The target is an anti-sigma factor antagonist from Verrucomicrobiota.

Target sequence: MQITKSEQGSWVVLTLVGKLDNTGAAELEAALLPLLTGGSVVLDFTEIEYVASSGFRALMVGLKQQTANQGRFVLAAMSEPVRRFFDIAGLGRVFKIVNTVQSVVDGGV

Starting nanobody, numbered sequentially along the chain: QVQLQESGGGLVQPGGSLRLSCAASGRIPSGYLMSWFRQAPGKEREFVATADQSAEFAFYADSVQGRFTVSRDNAKNTVYLQMNSLKPEDTAVYYCAIIRMGRHSVITQYWGQGTQVTVSS

Computed backbone of the complex, before any changes:
Amino acid sequence: MQITKSEQGSWVVLTLVGKLDNTGAAELEAALLPLLTGGSVVLDFTEIEYVASSGFRALMVGLKQQTANQGRFVLAAMSEPVRRFFDIAGLGRVFKIVNTVQSVVDGGV
Amino acid sequence: QVQLQESGGGLVQPGGSLRLSCAASGRIPSGYLMSWFRQAPGKEREFVATADQSAEFAFYADSVQGRFTVSRDNAKNTVYLQMNSLKPEDTAVYYCAIIRMGRHSVITQYWGQGTQVTVSS
């Protein structure tokens, strides 16, 4: 999986390309760790077409740490199959999920 | 073909405890989530809990947080829902589910037939 970091306003944007399988989840956790300091982090799912349970664990680690630091942790731009997987599993109640990265930057989630 | 069977439901007084079991027959490819849902008469099915396949990380609905715990016995291929401090509003049919995203973004779901939990004086 390829992970690209950028900044838009006060938000750190991680752009994810590939699969959130065991390898991709480990790579995501490593990229997230230095960012979980109580700032604002958004993950761009535009190019993610697959999420395994190890992806859920990585995302929960990010959410729990940002919550503990009073930071923000948002998931954006999921494809329809990925969003449906999250919704079926009840994960829409767990994560803040938005349609676009831009809506986070503009709306101040 | 994977089949899920819930058990451990029953009648219990308010404040009591029950442990639900969800046994899987057959092998499930790795990368799945384990979820519990419930449905009271006349209501839509409601999220209770979701965990990763090891049950190491779990999230709970606000209404059950701190009272319910998901766990797993890998040797028995069985998932548990420990329900403590039960309230009348917990009365429902409880369903376990296993949910996996496969190749080509195809979502596979396995659901049990449900087990009745009744909390009444």

Every structure and binding outcome described here is a prediction, and none has been measured.

The first mutant is T50I/S105R/I107V, and predicted affinity increases. In CDR2, T50 donated a hydrogen bond to the backbone of target A89 and lay against target L91. Isoleucine gives up that bond but reaches across target F56, A89 and L91, a nonpolar patch that plausibly suits a hydrocarbon side chain. In CDR3, R105 trades serine's bond to the target E49 backbone for side-chain contact with that residue, and stays against target P81. V107 keeps target F85 while letting go of R84 and I88. The credit cannot be divided among the changes, and all three pass into the new incumbent.

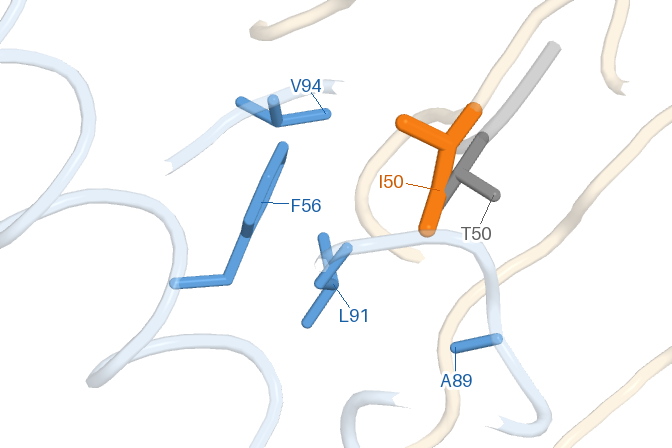
T50I beside target F56, A89, L91 and V94, with the old side chain in gray, the new one in orange and target residues in blue. Here and below, any dashes link polar atoms that lie close in one sampled model; a bond that most other predictions lack is treated as absent in the text.

With Q53E/I99V/R100M, predicted affinity decreases. Binder position 53 only grazes target S53 before and after, and M100 is as peripheral as the arginine it replaces. V99, in CDR3, meets the same target F85, I88 and A89 as isoleucine, but with one carbon fewer it may fill the space less well. Elsewhere, binder S35 loses its hydrogen bond to the target A89 backbone, and framework residue F47 leaves target G90.

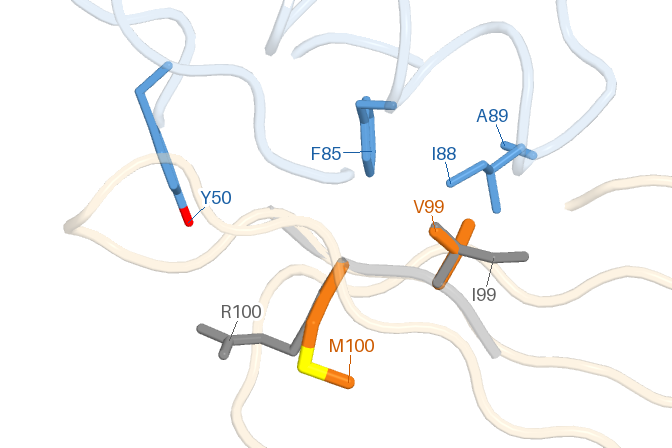
I99V and R100M with target Y50, F85, I88 and A89.

I99V/R100M, which leaves binder Q53 alone, is also expected to hurt. The same S35 bond and F47 contact disappear, so Q53E is not needed for the decline. Of the two remaining changes, I99V is the likelier cause, since it sits against the target's hydrophobic helix face while position 100 hardly reaches the target.

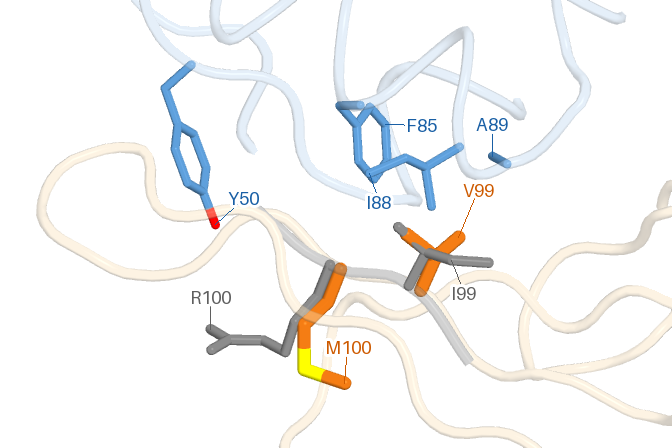
I99V and R100M near target Y50, F85, I88 and A89.

S30D/G102T/Q109A leaves predicted affinity about where it was. Binder position 30 has no lasting contact as either residue, and position 102 merely brushes target Y50. Alanine at 109 gives up most of glutamine's contact with target I88, which suggests that this contact contributes little. The incumbent stays.

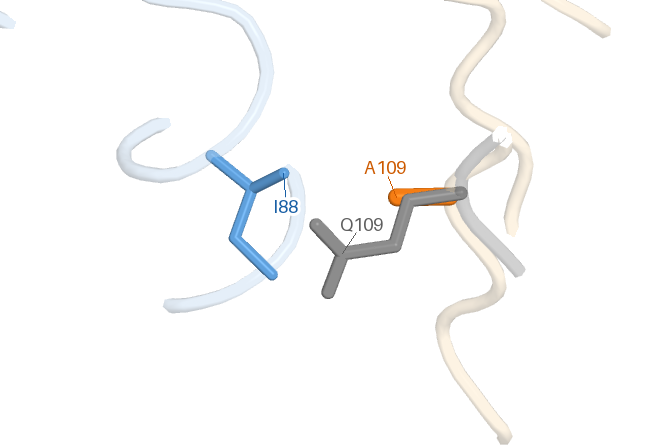
Q109A next to target I88.

Predicted affinity falls sharply for A51L/F57W. Both changes add bulk to CDR2. Leucine loses alanine's faint touch on target F56, while tryptophan spreads from target R57 onto F56 and M60. Meanwhile binder I50 loses target F56, and binder F47 loses target R93. The larger side chains may displace their neighbors, so that the indole's wider reach comes at the expense of existing packing.

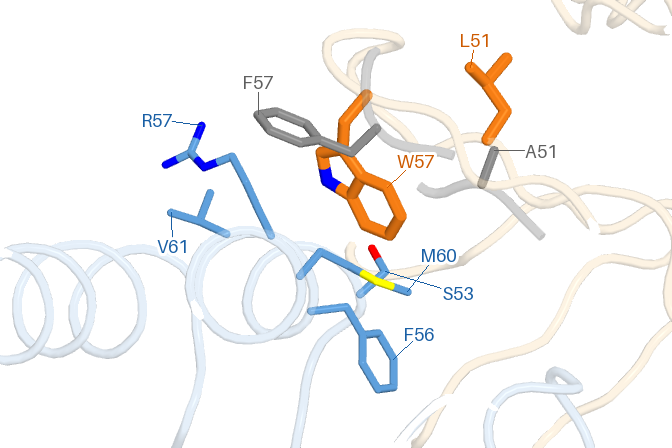
F57W and A51L with target S53, F56, R57, M60 and V61.

R100M/V106G makes no appreciable difference to predicted affinity, and is not kept. Both CDR3 positions are marginal: M100 skims target F85, and G106 skims target R84. Binder M101 loses a backbone hydrogen bond to target Y50 but gains contact with V51. This result strengthens the suspicion that I99V caused the earlier declines, although V106G could be masking a cost of R100M.

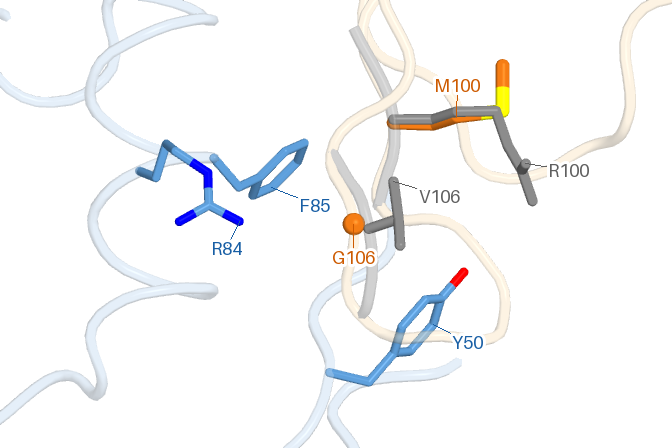
R100M and V106G near target Y50, R84 and F85.

The mutant S35Y/E56L/I99V is expected to hurt badly. In CDR1, the small S35 bonded to the backbone of target A89. The much larger tyrosine leans on that residue and bonds to the target I88 backbone instead. L56 cannot keep glutamate's salt bridge with target R57, and finds no steady contact of its own. Crowding, the lost charge pair and the shorter side chain at 99 could each contribute.

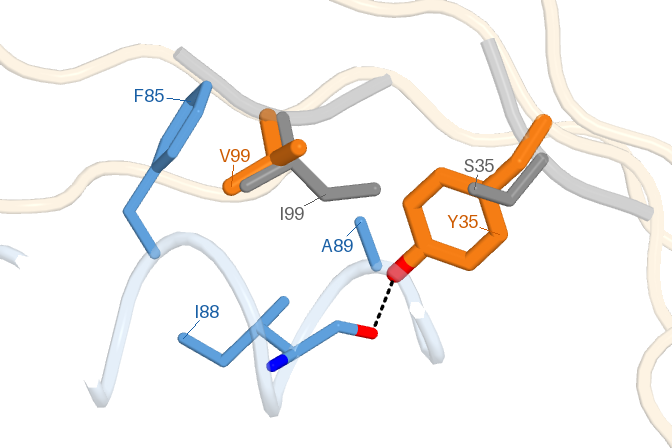
I99V and S35Y against target F85, I88 and A89.

A51W/F59Q/R105Y brings a large decrease in predicted affinity. Binder W51 makes no lasting contact. Q59 still meets target M60 and V94, but offers a polar amide where they had a hydrophobic ring, and Y105 keeps arginine's partners, target E49 and P81, without its positive charge. Binder G31 loses its main-chain hydrogen bond with target S53, and binder L33 and I50 lose target F85 and F56, respectively. As with leucine, bulk at 51 accompanies disturbed packing nearby, hinting that this position needs to stay small.

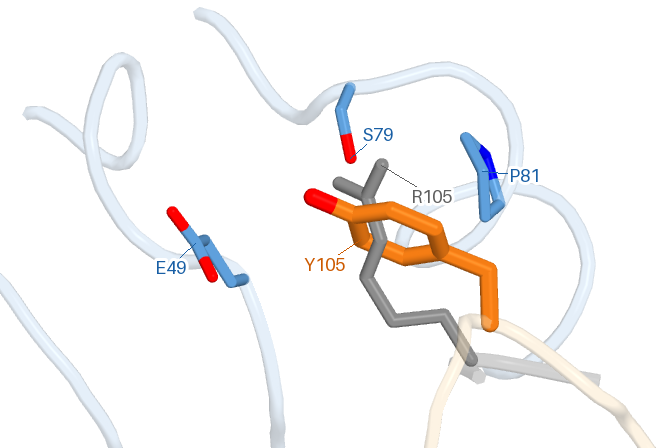
R105Y beside target E49, S79 and P81.

For Y32V/L33F/S35M, all in CDR1, predicted affinity again drops steeply. Position 32 remains at the fringe of target S53. F33 keeps leucine's partners, target S53, F56 and F85, and adds A52, while M35 touches target A89 but has no hydroxyl to bond with its backbone. The binder's G31 bond is lost, as are the contacts of F47 with target G90 and R93. A new salt bridge from binder E44 to target R93 does not compensate, perhaps because the enlarged loop no longer seats properly.

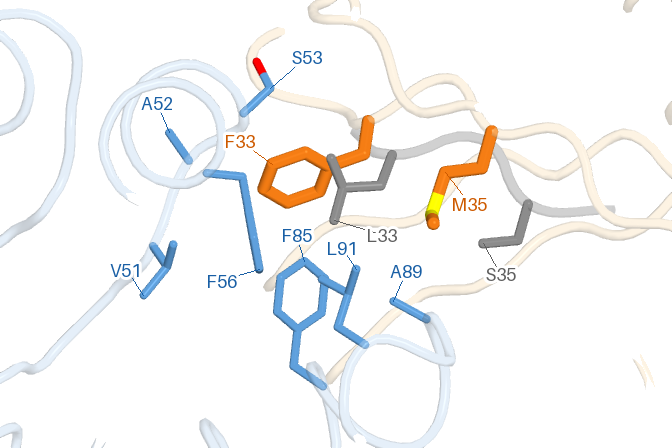
L33F and S35M among target V51, A52, S53, F56, F85, A89 and L91.

Y32H/F57W is expected to hurt. Histidine, like tyrosine, scarcely reaches target S53. W57 once more extends onto target F56, and once more binder I50 loses that residue. Seeing this without A51L suggests that the indole competes with I50 for the same target ring. Binder G31 still bonds to target S53, but no longer main chain to main chain.

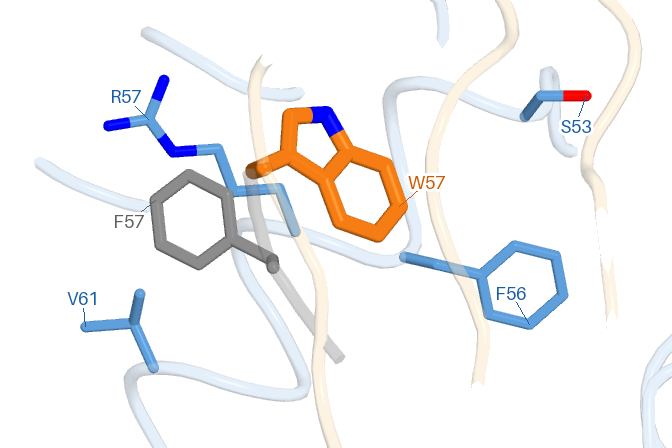
F57W with target S53, F56, R57 and V61.

With M101L/R105G/V107I, predicted affinity decreases greatly. The complex cannot be modelled with confidence, so only the old contacts offer clues. Binder M101 lay among target Y50, P81, V82 and F85, where a flexible, unbranched chain may fit better than leucine. Glycine at 105 removes the side chain that met target E49 and P81, whereas I107 simply restores the starting residue.

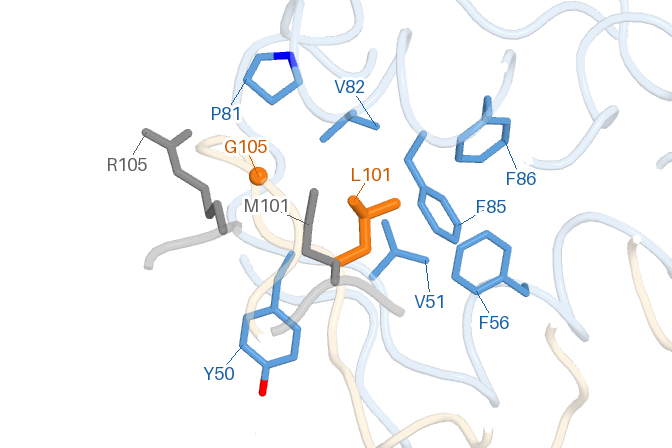
M101L and R105G, shown with target Y50, V51, F56, P81, V82, F85 and F86.

L33E/F57D/M101V is likewise expected to hurt severely. The nanobody adopts a different pose, in which E33 hydrogen-bonds to target S53 and D57 forms a salt bridge with target R57. V101 meets target F56, V82 and F85, but not Y50 or P81. The new polar bonds belong to another arrangement, and apparently cannot replace the hydrophobic cover that L33 and M101 provided.

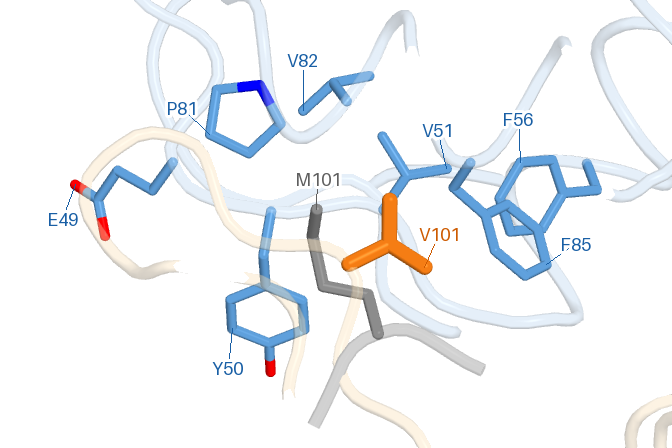
M101V with target E49, Y50, V51, F56, P81, V82 and F85.

A large fall in predicted affinity follows L33V/F57L/Q109R. The shorter V33 keeps target F56 but no longer reaches S53 or F85, and the binder's G31 bond vanishes. The other changes add contacts: L57 lies along target R57, M60 and V61, and R109 bonds to the target I88 backbone. That makes position 33 the natural suspect, though it is not tested alone.

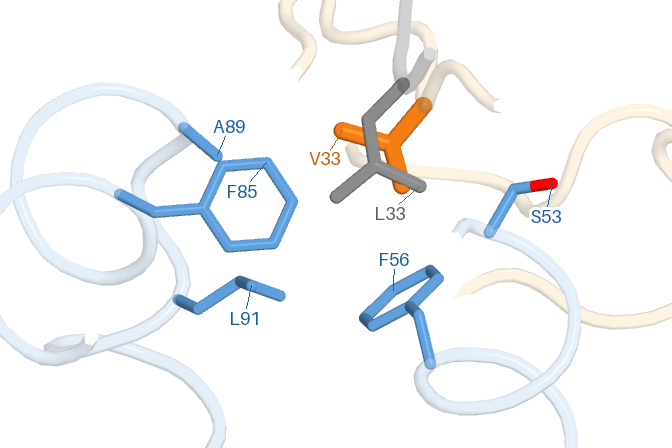
L33V facing target S53, F56, F85, A89 and L91.

S54D/G102T/V106G increases predicted affinity. The contacts do little to explain why: binder D54 and G106 have no steady partner, and T102 only brushes target Y50. Elsewhere, binder F57 and V107 regain target V61 and I88, respectively, while binder M101 loses its backbone bond to target Y50 and binder R105 leaves target E49. G102T and V106G each appeared in a neutral mutant, so the gain may come from added negative charge near target R57, or from the combination. This mutant becomes the incumbent.

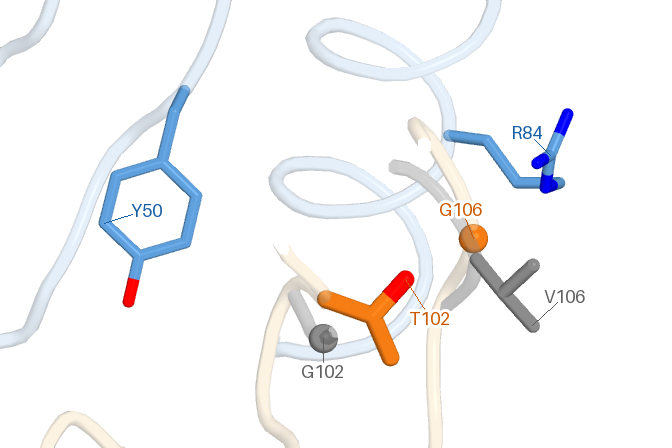
G102T and V106G near target Y50 and R84.

Q53Y/R103F lowers predicted affinity. Binder R103 rested on target Y50, close to the like charge of target K19. Phenylalanine removes that possible repulsion but also most of the Y50 contact. Binder Y53 finds no partner, the G31 bond to target S53 is lost, and binder L33 slips off target L91. Neither new ring appears to find a surface to lie on.

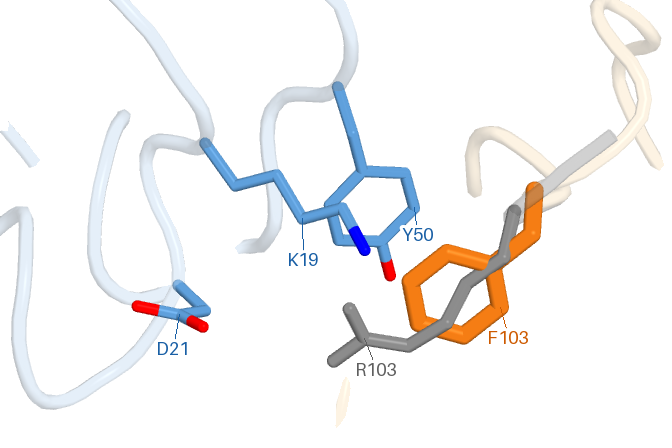
R103F with target K19, D21 and Y50.

I50V/Q53E is expected to help. Binder V50 releases target A89 but keeps F56 and L91, so the position stays hydrophobic with less bulk. E53 accepts a hydrogen bond from target S53, which glutamine only grazed. Q53E made no such bond in the earlier mutant, so its value may depend on its surroundings. Both changes are carried forward.

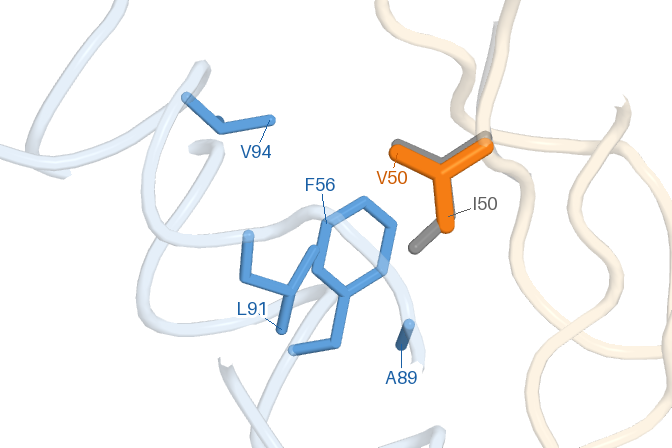
I50V beside target F56, A89, L91 and V94.

This last incumbent is the best design overall, with a confidently modelled interface and a predicted affinity far above that of the start. It carries T50V/Q53E/S54D/G102T/S105R/V106G/I107V.

Final sequence: QVQLQESGGGLVQPGGSLRLSCAASGRIPSGYLMSWFRQAPGKEREFVAVADEDAEFAFYADSVQGRFTVSRDNAKNTVYLQMNSLKPEDTAVYYCAIIRMTRHRGVTQYWGQGTQVTVSS

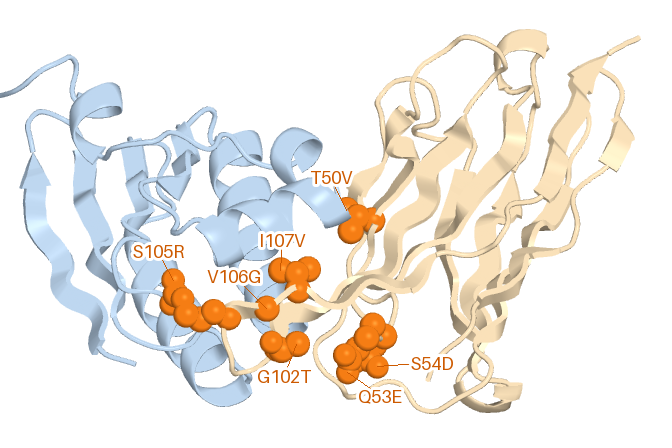
The final complex, with the target in pale blue, the binder in pale orange and the side chains that differ from the start as orange spheres.

The predictions favor a binder that covers the target's hydrophobic helical surface, around F56, F85, I88, A89 and L91, with closely sized nonpolar side chains. On the binder, these are leucine at 33, valine or isoleucine at 50, isoleucine at 99, and methionine at 101, which reaches target Y50, P81 and V82. Binder phenylalanines at 47, 57 and 59 extend the cover toward target G90, V61 and M60, respectively.

Around this core, the models favor acidic CDR2 residues. In the final complex, binder D52 and D54 pair with target R57, and binder E53 bonds to target S53. Binder G31 and S35 supply hydrogen bonds to the backbone of target S53 and A89, and binder R105 bonds to target S79 while resting on P81. Binder positions 30, 100, 102 and 106 appear tolerant.

Most changes were tested in groups, so the cautions are inferences. The predictions argue against bulk at binder positions 35 and 51, tryptophan at 57, shortening I99, replacing L33 or M101, and putting polar side chains against the hydrophobic surface. Above all, they disfavor new contacts gained by unseating well-fitted ones.